A nanobody against a Streptomyces protein kinase

The surface this nanobody covered, on a serine/threonine protein kinase from Streptomyces, comprised a helix bearing charged and hydrophobic side chains, neighbouring strands and the N-terminal tail. All structures and binding outcomes here were predicted, with no experimental measurements behind them.

The target sequence, possibly a single domain of the kinase: MTSPTARPSSPQAPQGYRIAKDPKGFALAVPEGFRRQVEGARVFYESSDGTYRIGIEEAAAGRGGPLAAQRRADASGPRDNPGYRDGRVSETTRNGRPAALREFTWDGLRDGKGDRRSFDLCWEEGGRRFDVWVSAPVGEAAQARRYFDAAVDTFVRR

The starting nanobody, numbered sequentially rather than by an antibody scheme: DVQLVESGGGSVQAGGSLRLSCAASGKISNLGLVGWFRQAPGKEREGVAAGSTFSGRTYYADSVKGRFTVSLDNAENTVYLQMNSLKPEDTALYYCAAAKYYPFGVPRPEDMDYWGQGTQVTVSS

Backbone model:
Amino acid sequence: MTSPTARPSSPQAPQGYRIAKDPKGFALAVPEGFRRQVEGARVFYESSDGTYRIGIEEAAAGRGGPLAAQRRADASGPRDNPGYRDGRVSETTRNGRPAALREFTWDGLRDGKGDRRSFDLCWEEGGRRFDVWVSAPVGEAAQARRYFDAAVDTFVRR
Amino acid sequence: DVQLVESGGGSVQAGGSLRLSCAASGKISNLGLVGWFRQAPGKEREGVAAGSTFSGRTYYADSVKGRFTVSLDNAENTVYLQMNSLKPEDTALYYCAAAKYYPFGVPRPEDMDYWGQGTQVTVSS
């Protein structure tokens, strides 16, 4: 198969999702009921009980592309996330362009839900670097991955 | 586990049309991607057409682009392949396949977790 065809001109959200048209100039599918929060440069869409967090960050593209960016994030992981472990960085593509996936486990949010697993895709678009990630308790990692896949697949700049 | 069952294969003359169907035993909305692969005698299995269950984004082999259309029906848990302007080189065993998780790159056979048994398409000149 070749590179993906253009998205449908008016896609509808998957069942159980809504399209969030974010004030920061992007849109993506998020599960119904997830609420928007902003922490500095990062936008989050979170389940009501905090189990699942979808995060989005845009920044200036750095040296070496998405793979280098994820390798730097993996190296700084112990500083950035308490208990960071089982980090894995893999090269991939998104919409025919270079991307890099990072997965890791960490100690979580001190909310009684325990250790968390995170999935983070980094890619470049229009001279900018984007990260989209989802974290959830390790027992919820399969559902977190589905939310992650949907967010990445549906993400568009507006 | 999801079971996939293809139907609609058969023989047609060049220039004809066929529509393949793939019925899934579970909700296709729970999968990341579903689509069609084919294998001609003596050749490797190759991707034909696939669709994301999240966005509806579609992928096509260059050799079928403009002639084939993949579509997903979440309500019926069915994936279709409309094949128009068929050529003898389209002769192959056609498989329905699905990935549990959405692959970020172009879908490959190695990315698929579930496979149907296949339905034969034969295009005579």
């Amino acid at each position: 198969m070749t590179s993906p065809t253009a998205r449908p001109s008016s896609p509808q959200a998957p069942q159980g999702y809504r399209i969030a048209k974010d004030p920061k100039g992007f849109a993506l599918a998020v599960p119904e009921g997830f609420r928007r929060q902003v922490e500095g440069a990062r936008v989050f869409y979170e389940s009501s009980d905090g189990t699942y967090r979808i995060g989005i960050e845009e920044a200036a593209a750095g040296r070496g592309g998405p793979l280098a960016a994820q390798r730097r994030a993996d190296a700084s992981g112990p500083r950035d996330n308490p208990g960071y472990r089982d980090g894995r960085v893999s090269e991939t593509t998104r919409n025919g362009r270079p991307a890099a996936l990072r997965e890791f486990t960490w100690d979580g949010l001190r909310d009684g839900k325990g250790d968390r697993r995170s999935f983070d895709l980094c890619w470049e678009e229009g001279g900018r670097r984007f990260d989209v990630w989802v974290s959830a308790p390790v027992g919820e990692a399969a559902q977190a991955r589905r939310y992650f896949d949907a967010a990445v697949d549906t993400f568009v700049r507006r | 586990d999801v079971q996939l069952v293809e139907s609609g294969g058969g023989s047609v003359q060049a220039g004809g049309s066929l529509r393949l169907s793939c019925a899934a035993s579970g909700k296709i909305s729970n999968l990341g991607l579903v689509g069609w692969f084919r294998q001609a005698p003596g050749k490797e299995r190759e991707g034909v057409a696939a669709g994301s269950t999240f966005s509806g984004r579609t992928y096509y082999a260059d050799s079928v682009k403009g002639r084939f259309t993949v579509s997903l029906d979440n309500a019926e848990n069915t994936v279709y392949l409309q094949m128009n302007s068929l050529k003898p080189e389209d002769t192959a065993l056609y498989y329905c396949a699905a990935a549990k998780y959405y692959p970020f790159g172009v879908p490959r056979p190695e990315d698929m977790d579930y496979w149907g048994q296949g339905t034969q398409v034969t295009v005579s000149s």

In the binder's CDR2 loop, S52 and S55 hydrogen-bonded to target D153, and F54 lay against the same helix. In CDR3, Y102 met target D149 and D153, while F104 rested on target F148 and V152. Each variant was built from, and compared with, the best design so far.

The predicted affinity conferred by R57->K and F104->S trailed far behind that of the starting design. Binder R57 had formed a salt bridge with target D153. Lysine kept the charge, but serine at 104 removed a ring from a hydrophobic patch, plausibly the greater loss. The variant had no reliable pose in which to check.

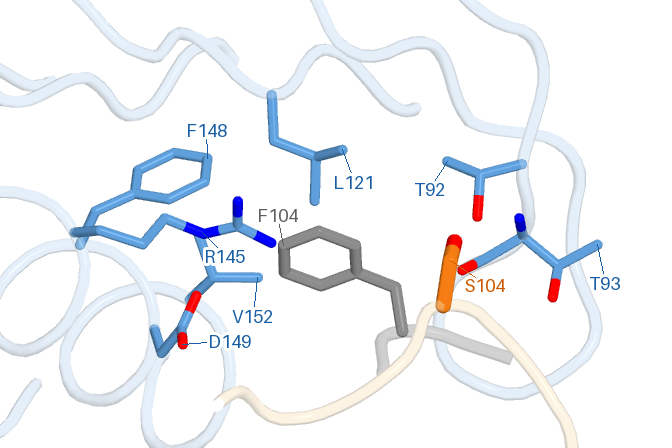
F104->S overlaid on the earlier pose near target F148 and V152, with the old side chain gray, the new one orange and target residues blue. Throughout, dashed lines are the polar contacts of just the one model drawn; the description keeps to bonds found in a majority of the models.

N30->R, R57->F and G105->K greatly weakened predicted binding, leaving the nanobody's placement uncertain. Phenylalanine could replace neither binder R57's salt bridge nor its hydrogen bond to target N95. The arginine at 30 may also have been repelled by target R146, which that position's backbone had bonded to.

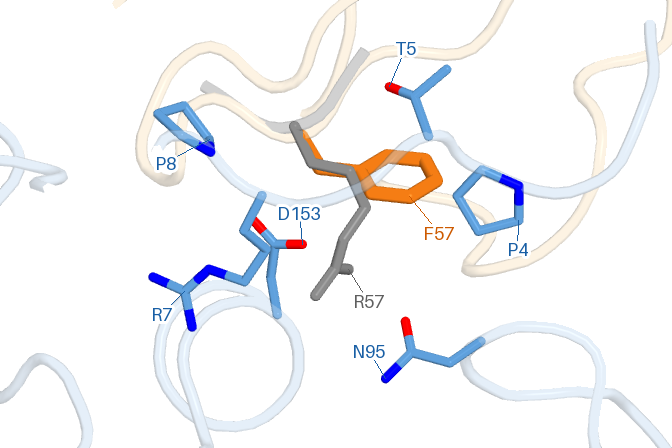
R57->F overlaid on the earlier pose near target R7, N95 and D153.

Within the binder, F54->L, T58->L and F104->I sharply decreased predicted affinity. T58 had only grazed the target's tail, whereas both phenylalanines had lain against its helix. Smaller, branched side chains perhaps covered that surface poorly, though no dependable pose emerged.

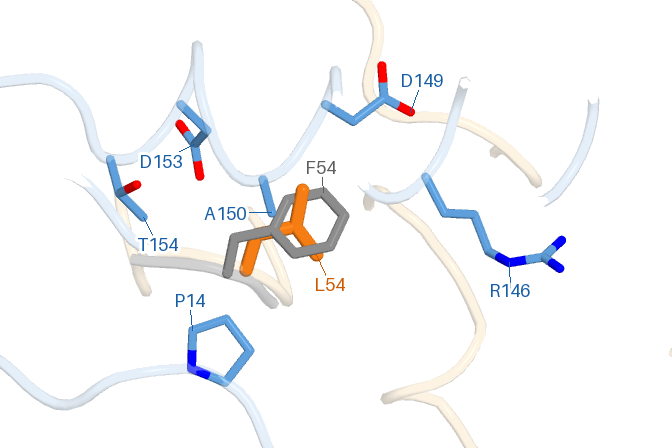
F54->L beside target P14, D149, A150 and D153.

The computed affinity with Y102->S and V106->Y fell far below that of the starting design, and no clear binding mode remained. Serine probably lacked the reach of binder Y102 across target D149 and D153, while tyrosine at 106 may have crowded target M1 and T2.

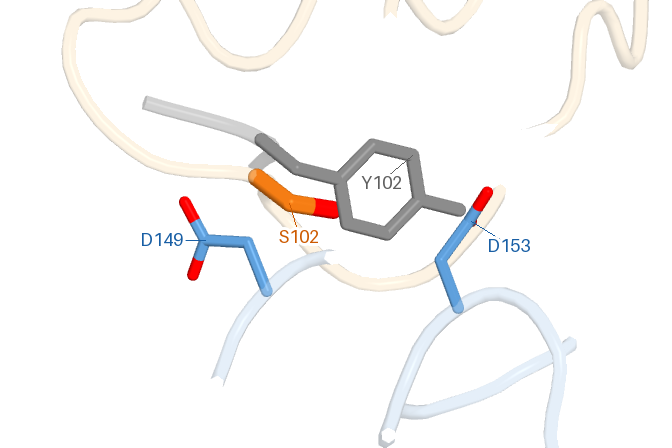
Y102->S beside target D149 and D153.

S52->R, Y102->G and V106->E severely weakened modelled binding. Binder S52 and Y102 had both hydrogen-bonded to target D153. Arginine might seem a good partner for that aspartate, but may not have fitted in a serine's space. The new contacts could not be established.

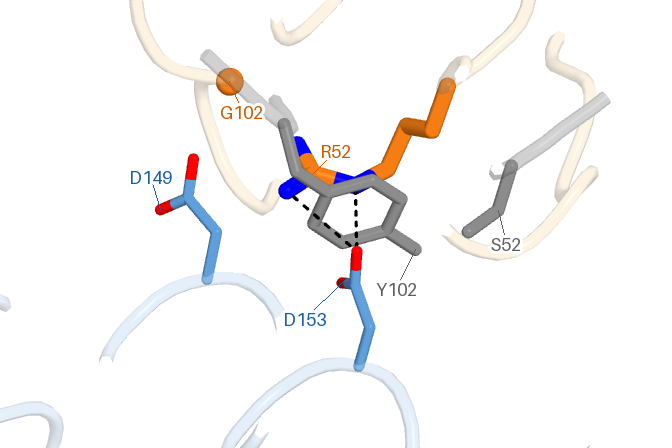
Y102->G and S52->R beside target D149 and D153.

The L31->V and R57->K substitutions increased predicted affinity, and both were carried forward into the best design so far. Binder K57 kept the hydrogen bond to target N95 and the salt bridge to D153, without arginine's close approach to target R7 and R94. Reduced repulsion may have helped, but the credit could not be separated from binder V31, which gave up a faint contact with target R146.

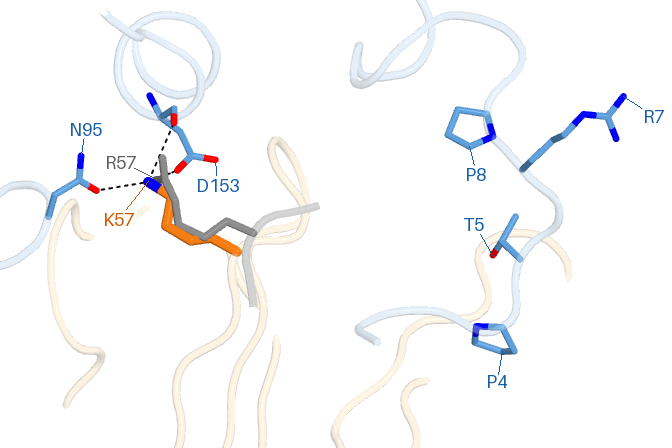
R57->K beside target R7, N95 and D153.

The affinity expected from F54->Y, G56->A and T58->D lagged far behind that of the best design so far, with no trustworthy pose. Binder F54 had covered target D149, A150 and D153, but G56 and T58 had no lasting contacts to lose. Replacing the flexible glycine possibly strained the loop.

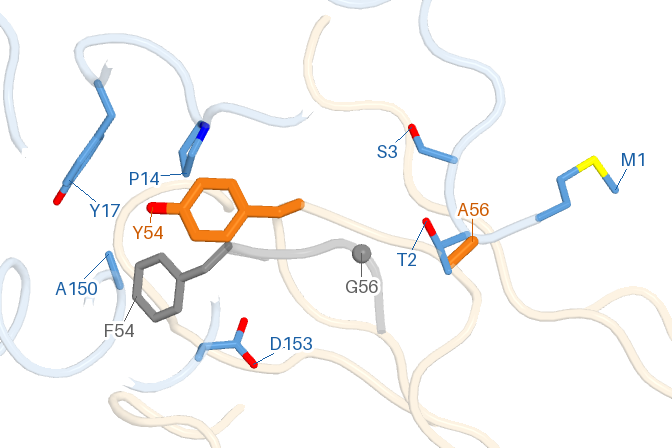
F54->Y and G56->A overlaid on the earlier pose near target P14, A150 and D153.

F54->Y, G56->A and F104->V greatly weakened predicted binding, and the variant could not be placed reliably. Binder F104 had been nestled among target T92, R145, F148, D149 and V152. Valine was probably too short to span them, although the CDR2 substitutions were also suspects.

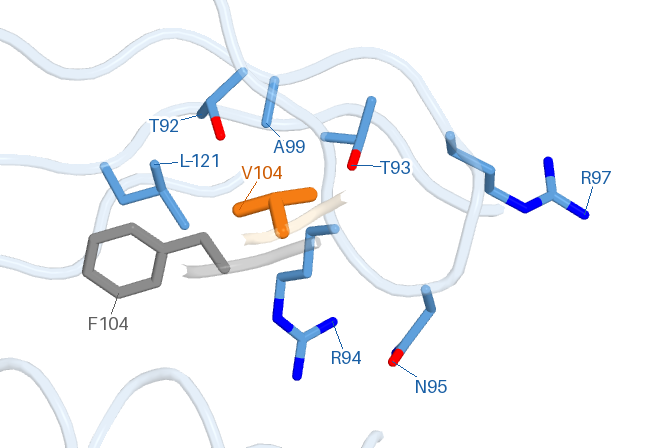
F104->V overlaid on the earlier pose near target T92, R94 and L121.

Within the binder, N30->F, Y102->K and F104->L steeply decreased computed affinity, leaving the pose unresolved. Lysine offered a suitable charge for target D149 and D153, but any benefit may have been outweighed by losing both CDR3 rings or adding bulk near target R146.

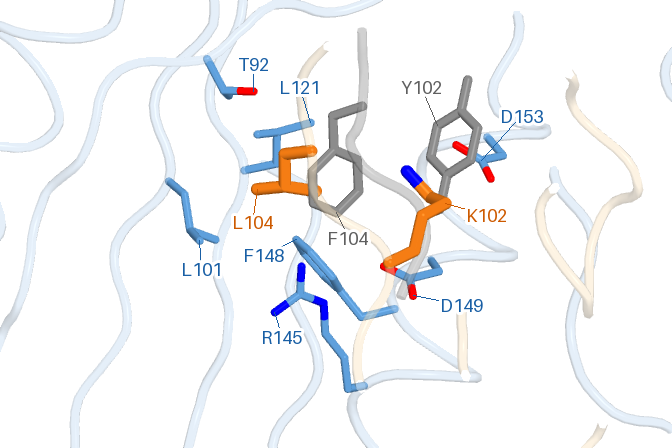
F104->L and Y102->K beside target L121, F148, D149 and D153.

The predicted affinity conferred by K57->H and Y102->L trailed that of the best design so far. Histidine, shorter than lysine and usually neutral, merely brushed target N95 and D153. Binder L102 kept the packing and the backbone bond to target D149 but lost the hydrogen bond to D153. These missing polar links likely explained the decline.

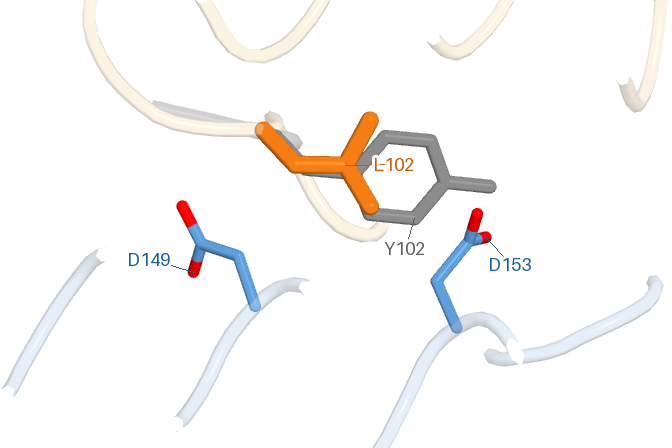
Y102->L beside target D149 and D153.

G56->N and G105->F weakened modelled binding by a wide margin and gave no convincing pose. Binder G56 had no stable contact and G105 only skimmed target T93, so lost contacts explained little. The loops may have needed small residues there.

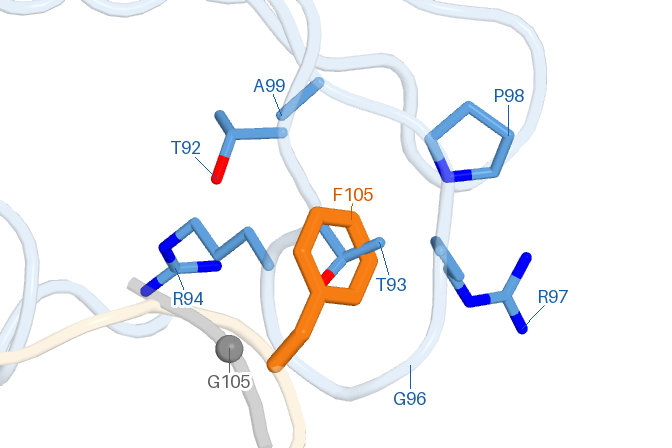
G105->F overlaid on the earlier pose near target T92, T93 and R94.

The Y102->V and G105->N substitutions sharply decreased predicted affinity, with the binding geometry left uncertain. Valine could not supply tyrosine's hydrogen bond to target D153, and asparagine may have crowded the strand around target T93.

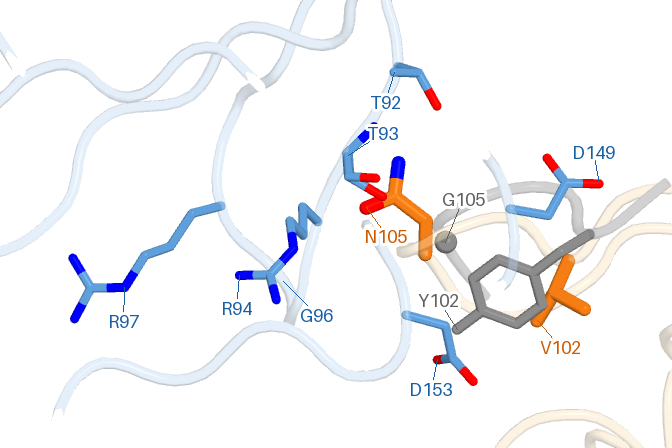
Y102->V and G105->N overlaid on the earlier pose near target T93, D149 and D153.

The computed affinity with Y101->N, Y102->H and F104->I fell below that of the best design so far. Binder position 101 shifted from target R145 to R146, H102 retained only packing against target D153, and I104 reached target T92 and F148 but no longer V152. Binder F54 also lost contact with target D149 and D153. A new contact between binder D62 and target T2 apparently could not offset this reduced coverage of the helix.

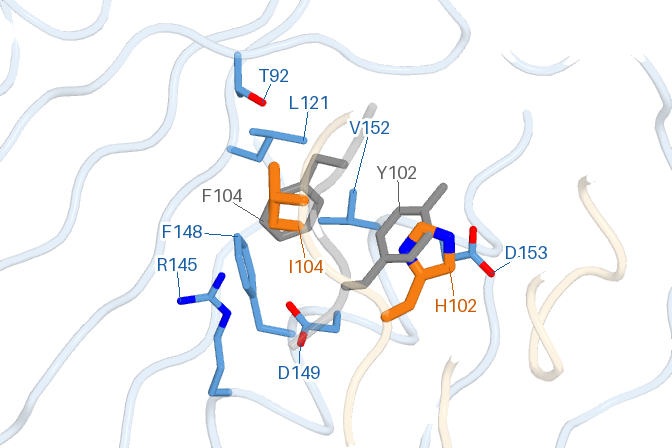
F104->I and Y102->H beside target T92, F148, V152 and D153.

K57->R and G105->I greatly weakened predicted binding, and no reliable pose was found. Arginine may have restored repulsion from target R7 and R94. Since the starting design had accommodated it, however, the bulky isoleucine near target T93 seemed the likelier cause.

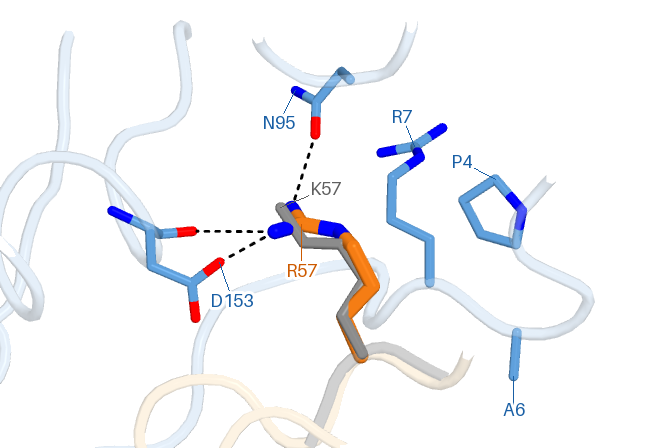
K57->R beside target R7, N95 and D153.

Within the binder, G56->Y and Y102->F decreased expected affinity. Y56 only grazed target Q12. F102 preserved the packing but, lacking a hydroxyl, lost the hydrogen bond to target D153. That loss, or replacing the glycine, may have outweighed new backbone bonds from binder F102 to target R145 and binder G105 to target T93.

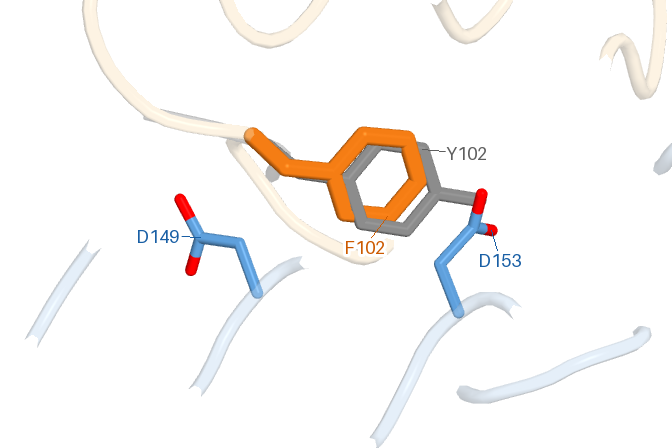
Y102->F beside target D149 and D153.

The predicted affinity conferred by F54->Y, Y102->R and G105->A exceeded that of the best design so far, and all three were kept. Binder R102 preserved the packing and the backbone bond to target D149 while forming a salt bridge with D153, a plausible benefit of laying a long, positive side chain across an acidic patch. Binder Y54 added contact with target P14, A105 sat lightly against target T92 and T93, and F104 now reached target L121. No single substitution could be given the credit.

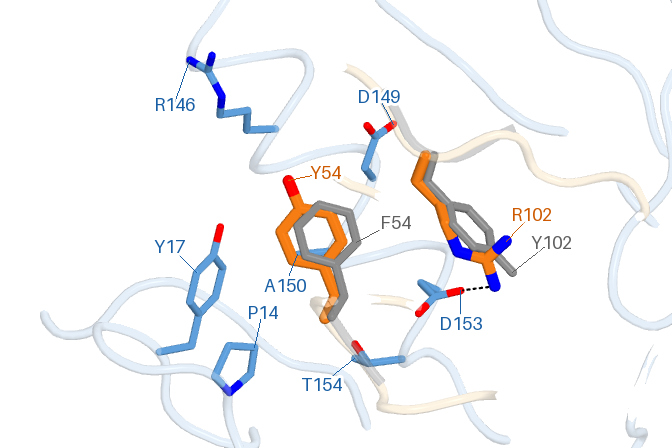
F54->Y and Y102->R beside target P14, D149, A150 and D153.

Y101->L and F104->D severely weakened modelled binding, leaving no credible pose. Binder Y101 had leaned on target R145 and R146. Aspartate at 104 would have put a charge among hydrophobic target L121, F148 and V152, next to negative D149, which was probably costly.

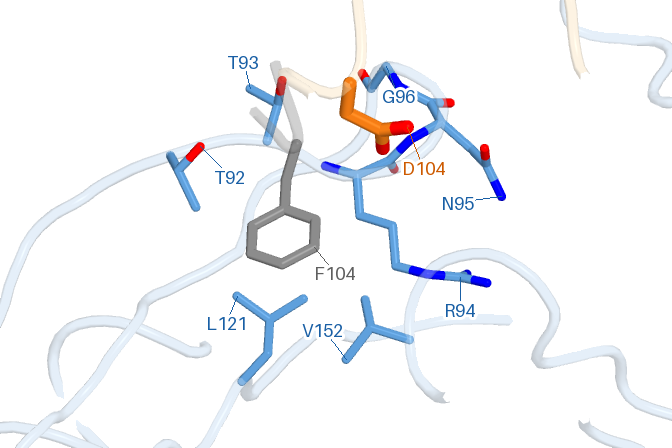
F104->D overlaid on the earlier pose near target T92, L121 and V152.

The Y54->R and F104->I substitutions greatly decreased predicted affinity, and the nanobody adopted a different pose. Binder R54 only brushed target T92 and T93, while I104 moved to target R71 and V89. Losing both rings may have removed the packing that held the loops on the original helix.

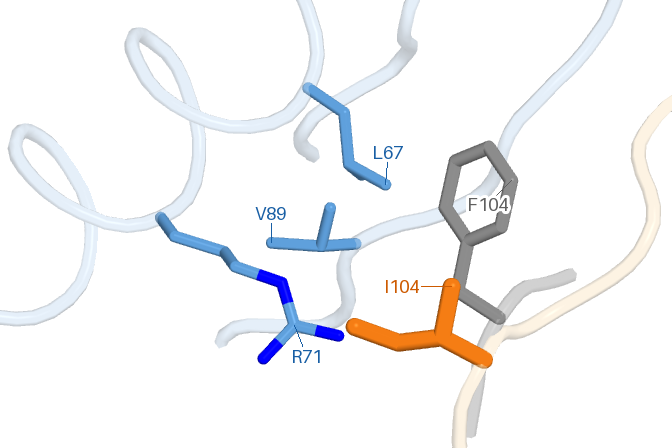
F104->I near target L67, R71 and V89, with the old binder overlaid on the new pose.

The best design overall carried L31->V, F54->Y, R57->K, Y102->R and G105->A. Its predicted binding was far better than that of the starting design, though the modelled interface was only moderately certain.

Its sequence: DVQLVESGGGSVQAGGSLRLSCAASGKISNVGLVGWFRQAPGKEREGVAAGSTYSGKTYYADSVKGRFTVSLDNAENTVYLQMNSLKPEDTALYYCAAAKYRPFAVPRPEDMDYWGQGTQVTVSS

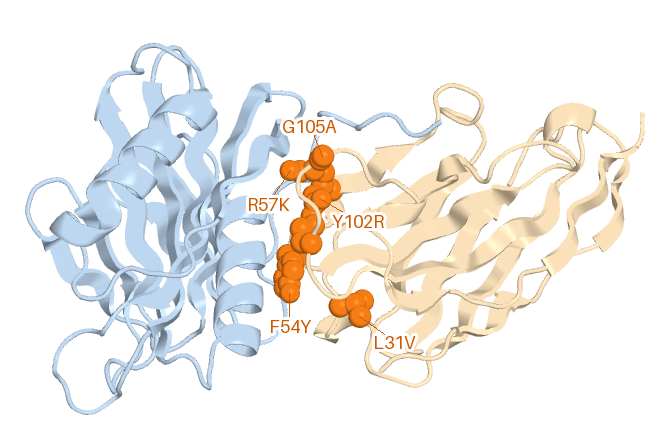
The final complex, with the target pale blue, the binder pale orange and side chains that differ from the start as orange spheres.

The predictions favored a binder that surrounded the target's acidic D149 and D153 with polar partners: small hydrogen-bonding serines at binder positions 52 and 55, and arginine at 102. They favored lysine at 57, bonded to target N95, although in the final model it had lost its salt bridge and lay near target R94. Aromatic rings supplied the packing, with binder Y54 over target P14 and A150, Y101 against target R145 and R146, and F104 among target L121, F148 and V152.

The predictions argued against replacing binder F104 or G56, removing the ring at 54, putting short side chains at 102, or going larger than alanine at 105. Every variant that did so fared worse, but because substitutions always came in groups, these remained patterns rather than isolated effects. Overall, the models favored polar partners for the helix's aspartates, rings on its hydrophobic patches and small residues in the adjoining loop positions.